# Side-chain replacements in a minibinder against a DUF1273 protein

The target was a DUF1273 domain-containing protein from Bacillota.

Target sequence: MSSCALTGHRELRRDFSEDLLEKQLEDLIENGTDTFYCGMAVGFDLVCAKILLRCKERYPLKLIACIPHPNQSERFSAYWKKEYEECVAKADERVIVSKEYTDGCMQKRNRYMVDHADFVFAYLFSETGGTAATVRYAKQKGKPIRYYGQPYMPFYN

Starting binder: MKKKKKKSDFEETRDNVKEAYRLLKDYIIRPGLFTEIMLKDIFEDLLAYLRKQLKKGRISKKEFEELKKLADKFEKELIKLVKKLR

Backbone model:
């Protein structure tokens, strides 16, 4: 069994497909991933969290909400705040990495996820920003990266 | 009824290298966000897989070098294809 850190942009491009994402997450589960670390950010993170909570109806898996500070959703839109609150409440575990907002709390949360996971699943289309930084950190730590949009490889076990 | 002969560890490993190439090639020609960064990362993972097979004794050092050359050739071909399609 293995664990996955989810990382992805807050912006979902026009060609982003939730159907493809769901299929790829199901492929990970069917090939032995049973634990997902999610940063609960707007966009990719919360879409993944919602899909995984539906998958729990069919598959034994854990969703671990990795929260940078207690007020993460304070500035989310009404839509994303509702999604956030529902997903956090239904997560199997919650990890809060800082007591309050600090300038580095997002990075601290991202590094916590990478450090505790066997590999990273990434939605990455820009070389700048938090997602790109998280992928660079994961590579530095020797963690495999698997990408939204890439096929599942025969050598992944 | 006669069963097909079971693959050796080398044949299985080689077939995984070839299948990875086929899958990646098929995905590259589709519209999307497939990048050189993604290819390089996938081939680094493939190389790590080959090293693991060598460490487990499933392939010899000579077989490892053969499959590494094949993987390197495939990576170069796919990077060229990605650059051409941009």

Every structure and binding outcome here came from prediction, and none was measured.

## Along the binder's two helices

Round 1 put glutamate in place of Asp26 and methionine in place of Ile37. This variant's predicted binding was stronger than that of the starting binder, and it became the reference. Position 26, in helix 1, made no steady contact either way. In helix 2, Ile37 had rested against the target's Glu127, whereas methionine reached the target's Leu124 and Tyr147. These are better partners for a nonpolar chain, although neither replacement was tried alone.

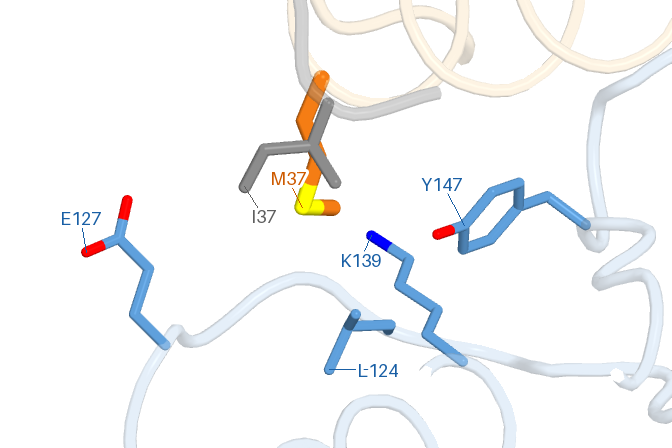
Methionine (orange) in place of Ile37 (gray), with the target's Leu124, Glu127, Lys139 and Tyr147 in blue. The close-ups each come from a single predicted structure, whose polar contacts are dashed; some don't hold up in repeat predictions, and the text doesn't count them.

In round 2, glutamate in place of Tyr49, in helix 2, reduced predicted binding, and the reference stood. Both side chains touched the target's Phe155, but a charged carboxylate probably made a poorer neighbor for that ring than another aromatic did.

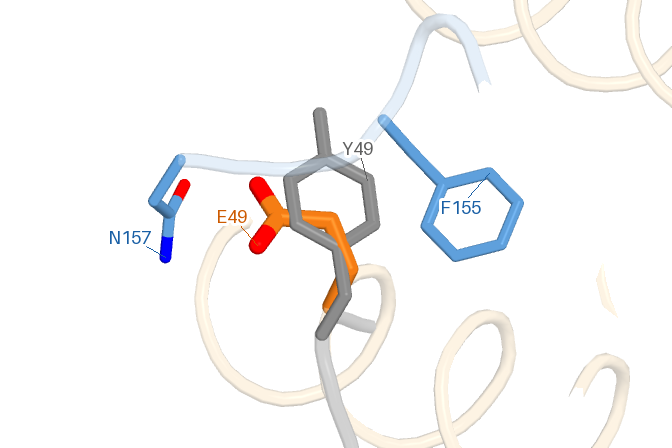
Glutamate in place of Tyr49, with the target's Phe155 and Asn157.

Round 3 compared asparagine in place of Ile42 with the reference, and the computed outcome was strongly negative for binding. Isoleucine, in helix 2, had lain against the target's Gln150 and Met153. Asparagine instead touched and hydrogen-bonded to the target's Tyr156, which apparently could not make up for the lost nonpolar packing.

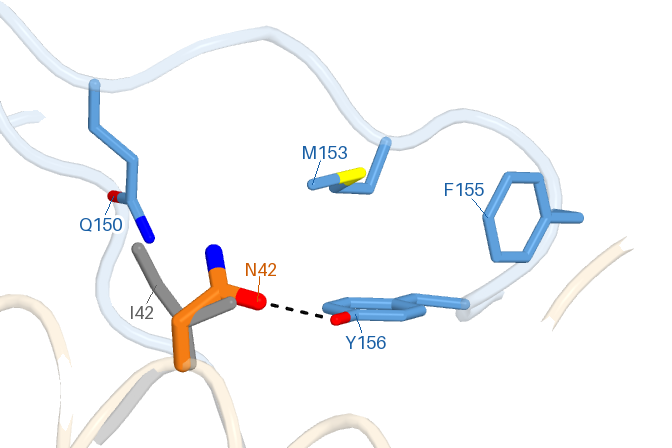
Asparagine in place of Ile42, with the target's Gln150, Met153 and Tyr156.

With valine in place of Ile42 in round 4, predicted affinity came out about even, and the reference kept isoleucine. Valine preserved the contacts with the target's Gln150 and Met153, suggesting that nonpolar character mattered more here than one extra carbon.

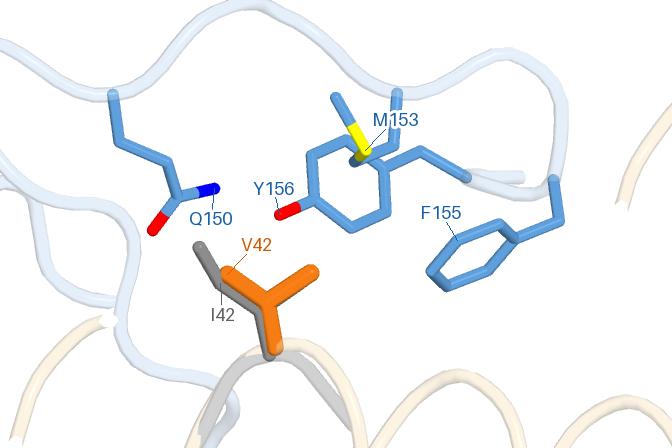
Valine in place of Ile42, with the target's Gln150 and Met153.

Round 5 assessed proline in place of Asp41, and modelled binding was far weaker than the reference's. Aspartate had formed a salt bridge with the target's Lys139, and had both leaned on and hydrogen-bonded to the target's Tyr147. Proline held none of these contacts and may have distorted helix 2. The binder's Met37 also lost its partners, and its Ala20 left the target's Pro154.

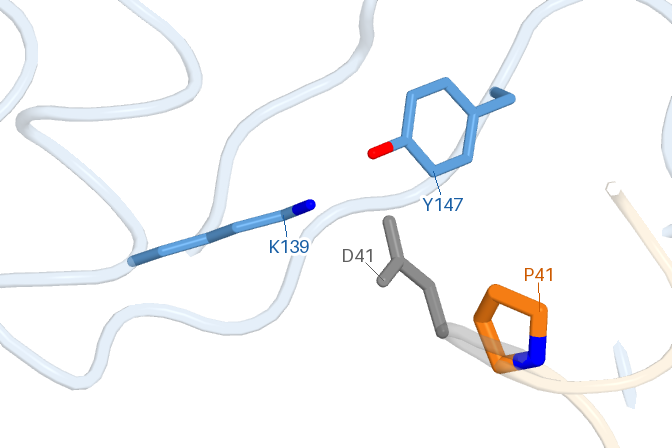
Proline in place of Asp41, with the target's Lys139 and Tyr147.

## The connecting loop and the flanking helices

In round 6, arginine in place of Phe34 sharply reduced predicted binding. From the binder's loop, phenylalanine had covered the target's Gly149, Gln150 and Pro151. Arginine found no steady partner, and the binder's Met37 came away from the target's Tyr147. A charged side chain seemed ill-suited to this uncharged stretch.

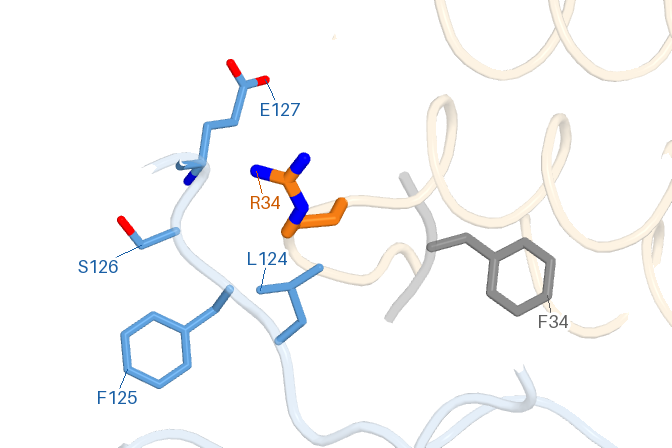
Arginine in place of Phe34, with the old binder laid onto the new pose beside the target's Leu124, Phe125, Ser126 and Glu127.

Round 7 set glutamate in place of Asp45 against the reference. The computed outcome was positive for binding, and this variant became the reference. Aspartate, in helix 2, had touched only the target's Phe155. Glutamate kept that contact, added the target's Pro144 and Tyr156, and formed a salt bridge with the target's Arg146. The extra methylene probably brought the charge within reach.

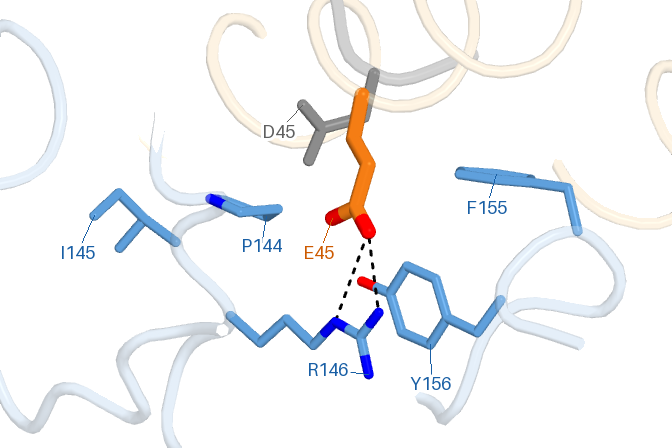
Glutamate in place of Asp45, with the target's Pro144, Arg146, Phe155 and Tyr156.

With glutamate in place of Leu23 in round 8, predicted affinity fell behind the reference. Leucine, in helix 1, had sat against the target's Pro151 and Met153. Glutamate only grazed them, as might be expected of a charged group facing nonpolar side chains.

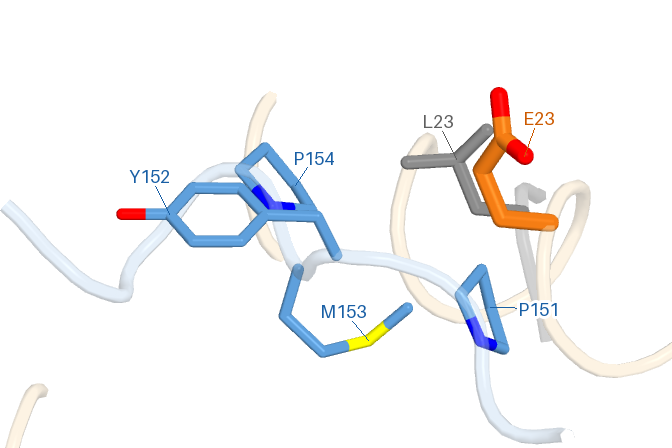
Glutamate in place of Leu23, with the target's Pro151 and Met153.

Round 9 examined isoleucine in place of Leu23, and modelled binding was weaker than the reference's, so leucine stayed. Isoleucine still met the target's Pro151 and Met153, but the binder's Tyr27 lost touch with the target's Gln150. Branching nearer the backbone may have disturbed the fit, implying that shape mattered alongside hydrophobicity.

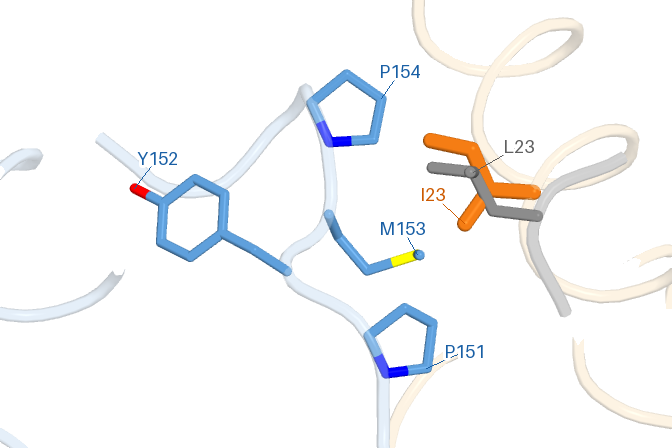
Isoleucine in place of Leu23, with the target's Pro151 and Met153.

In round 10, glutamine in place of Phe34 greatly lowered predicted binding. The ring's contacts with the target's Gly149 to Pro151 gave way to a faint brush with the target's Leu124 and Phe125, and the binder's Glu45 left the target's Pro144. A neutral polar group apparently could not hold the loop in position either.

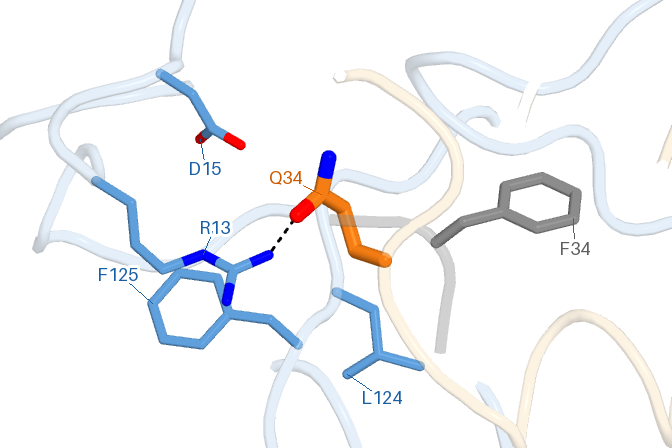
Glutamine in place of Phe34, with the old binder laid onto the new pose beside the target's Arg13, Asp15, Leu124 and Phe125.

Round 11 compared leucine in place of Phe34 with the reference. The computed outcome favored binding, and the replacement was carried forward. Leucine itself touched only the target's Gln150, but the binder's Pro31 now met the target's Leu20, and its Leu33 met the target's Tyr148 and Gly149. A smaller nonpolar residue may have let the loop settle closer, outweighing the contacts that the binder's Leu23 and Glu45 lost with the target's Met153 and Pro144, respectively.

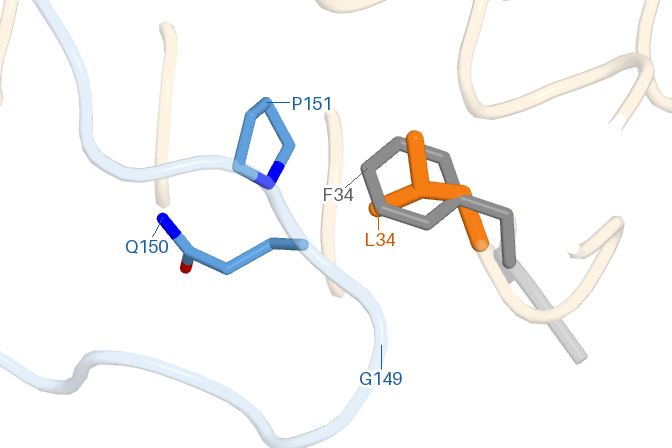
Leucine in place of Phe34, with the target's Gly149, Gln150 and Pro151.

## Facing the target's C-terminal segment

Round 12 combined alanine in place of Leu24 with phenylalanine in place of Asp41, and predicted affinity came out far behind the reference. Leu24, in helix 1, had lain against the target's Pro151 and Met153, while Asp41 had engaged the target's Lys139 and Tyr147. The variant could not be placed reliably on the target, so its contacts were unknown, and either replacement could have been responsible.

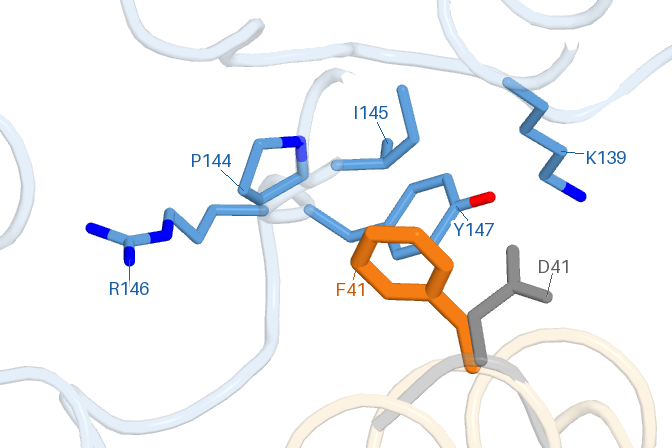
Phenylalanine in place of Asp41, with the variant laid onto the earlier pose beside the target's Lys139, Arg146 and Tyr147.

Round 13 assessed arginine in place of Glu45, and modelled binding was much weaker than the reference's. Arginine touched the target's Pro144 and Tyr156, but the salt bridge to the target's Arg146 and the contact with its Phe155 were gone. The binder's Asn16, Glu19 and Ala20 also left the target's Pro154. Repulsion between the arginines was a plausible cause.

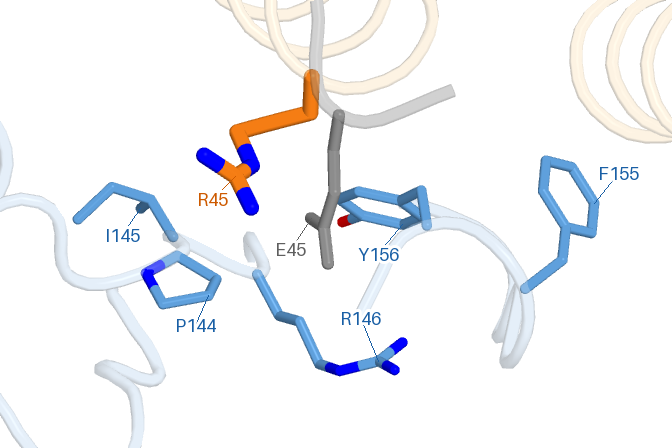
Arginine in place of Glu45, with the target's Pro144, Arg146, Phe155 and Tyr156.

In round 14, valine in place of Tyr27 together with tryptophan in place of Asp41 cut predicted binding steeply. Valine, in helix 1, kept the target's Pro151 but lost its Gln150. Tryptophan spread over the target's Leu124, Val135, Lys139 and Tyr147, with a backbone hydrogen bond to that lysine, while the binder's Glu44 took over the salt bridge. However, the hydrogen bond to the target's Tyr147 disappeared, as did the contacts of the binder's Pro31 and Leu33. The new packing apparently did not compensate, though neither replacement was isolated.

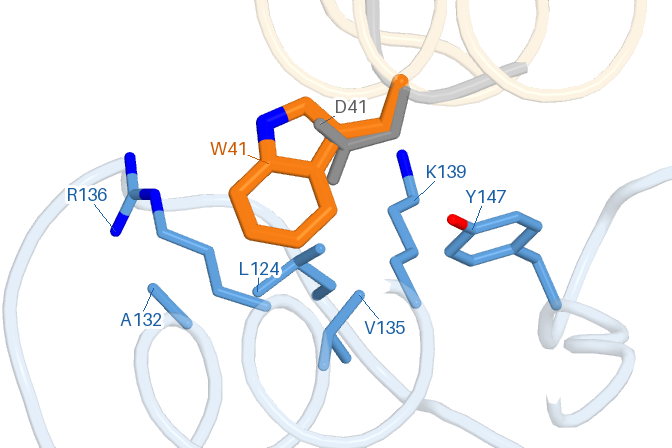
Tryptophan in place of Asp41, with the old binder laid onto the new pose beside the target's Leu124, Val135, Lys139 and Tyr147.

Round 15 tested alanine in place of Leu33 with glutamine in place of Leu46, and the computed outcome was heavily negative against the reference. Alanine gave up the loop's hold on the target's Tyr148 and Gly149, and the binder's Pro31 left the target's Leu20. Glutamine, in helix 2, still touched the target's Phe155 but offered it a more polar surface. Both changes may have contributed.

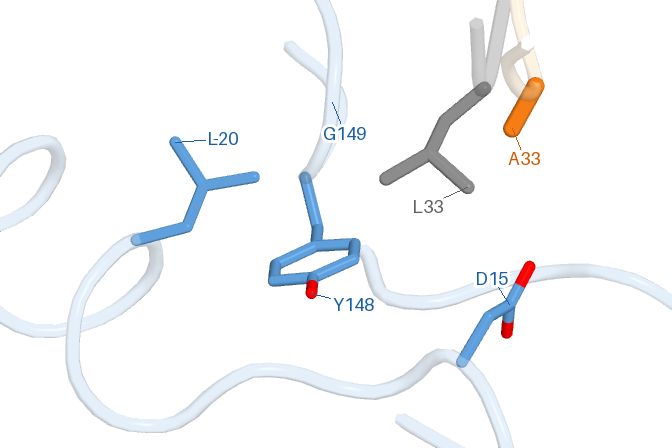
Alanine in place of Leu33, with the target's Leu20, Tyr148 and Gly149.

With glycine in place of Ala20 in round 16, predicted affinity was roughly level, and the reference was unchanged. Alanine, in helix 1, had touched the target's Pro154 and Phe155, whereas glycine only skimmed its Met153 and Pro154. The methyl group seemed to contribute little.

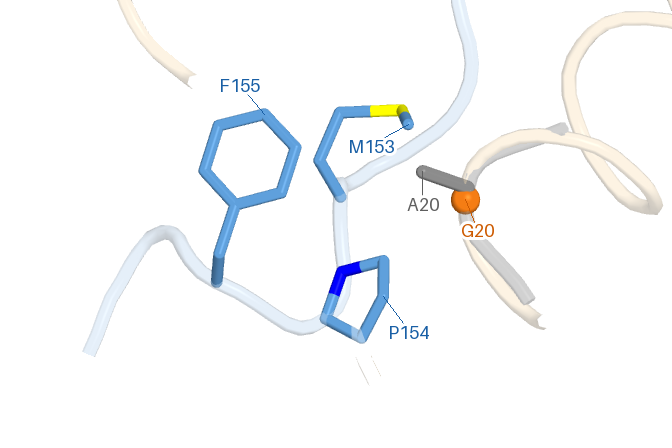
Glycine in place of Ala20, with the target's Met153, Pro154 and Phe155.

Round 17 examined valine in place of Leu24 with aspartate in place of Leu46, and modelled binding was far weaker than the reference's. No trustworthy arrangement of the complex emerged. Shortening the side chain facing the target's Pro151 and Met153, or putting a charge beside its Phe155, could each have been costly.

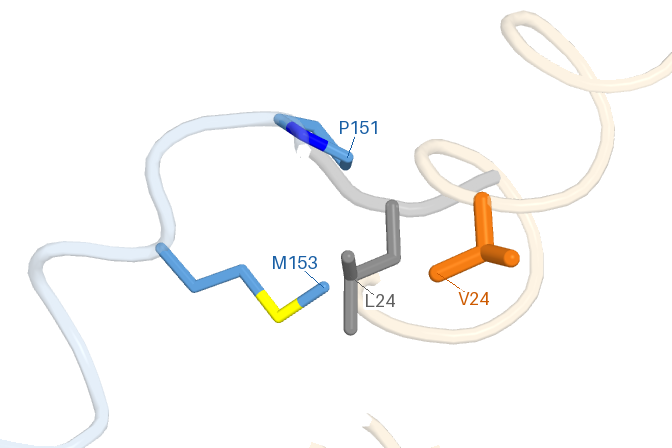
Valine in place of Leu24, with the target's Pro151 and Met153.

In round 18, phenylalanine in place of Leu24 greatly reduced predicted binding. The ring kept the target's Met153 but lost its Pro151, while the binder's Leu23 regained that methionine. These modest shifts did not explain so large a drop, though the site may have required leucine's particular shape.

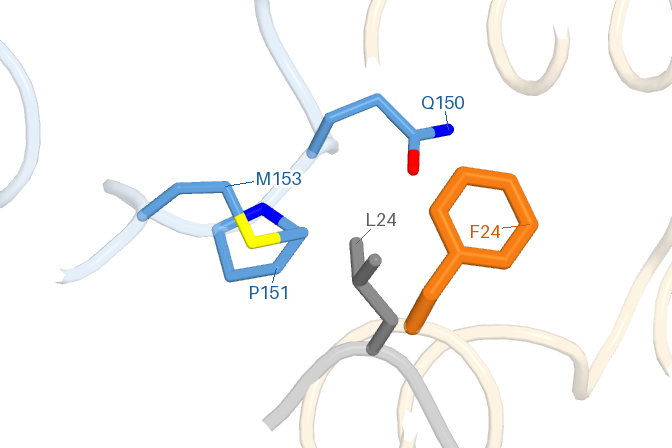
Phenylalanine in place of Leu24, with the target's Gln150, Pro151 and Met153.

## What the target wanted from a binder

The best design was the reference from round 11, carrying Glu26, Leu34, Met37 and Glu45. Its predicted binding was far stronger than the starting binder's, and its interface was modelled with confidence.

Final binder: MKKKKKKSDFEETRDNVKEAYRLLKEYIIRPGLLTEMMLKDIFEELLAYLRKQLKKGRISKKEFEELKKLADKFEKELIKLVKKLR

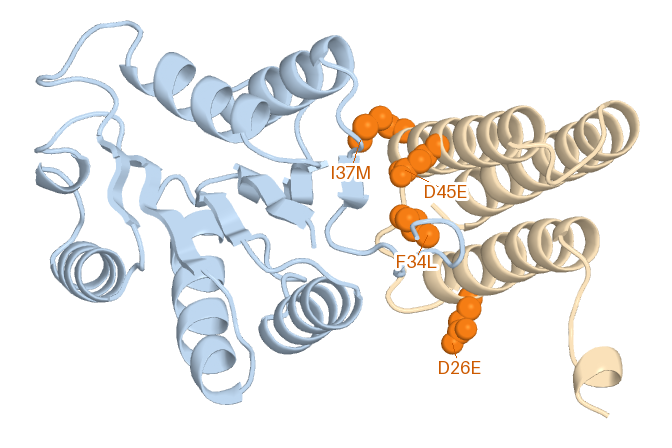
The final complex, with the target in pale blue, the binder in pale orange and the side chains that differ from the start as orange spheres.

The predictions favored nonpolar cover for the target's loop from Tyr148 to Phe155. On the binder, that meant leucine at 23 and 24, isoleucine or valine at 42, and tyrosine over glutamate at 49. At 34, leucine surpassed phenylalanine, probably by seating the neighboring Pro31 and Leu33. The binder's Tyr27, Leu33, Met37 and Leu46 also lined the interface, but were only ever changed alongside other residues. Position 20 tolerated glycine.

The predictions also favored acidic residues facing the target's positive charges: the binder's Asp41 for the target's Lys139 and Tyr147, and its Glu45, longer than aspartate, for the target's Arg146. They argued against polar or charged side chains at binder positions 23, 34 and 42, isoleucine at 23, phenylalanine at 24, proline at 41 and a positive charge at 45.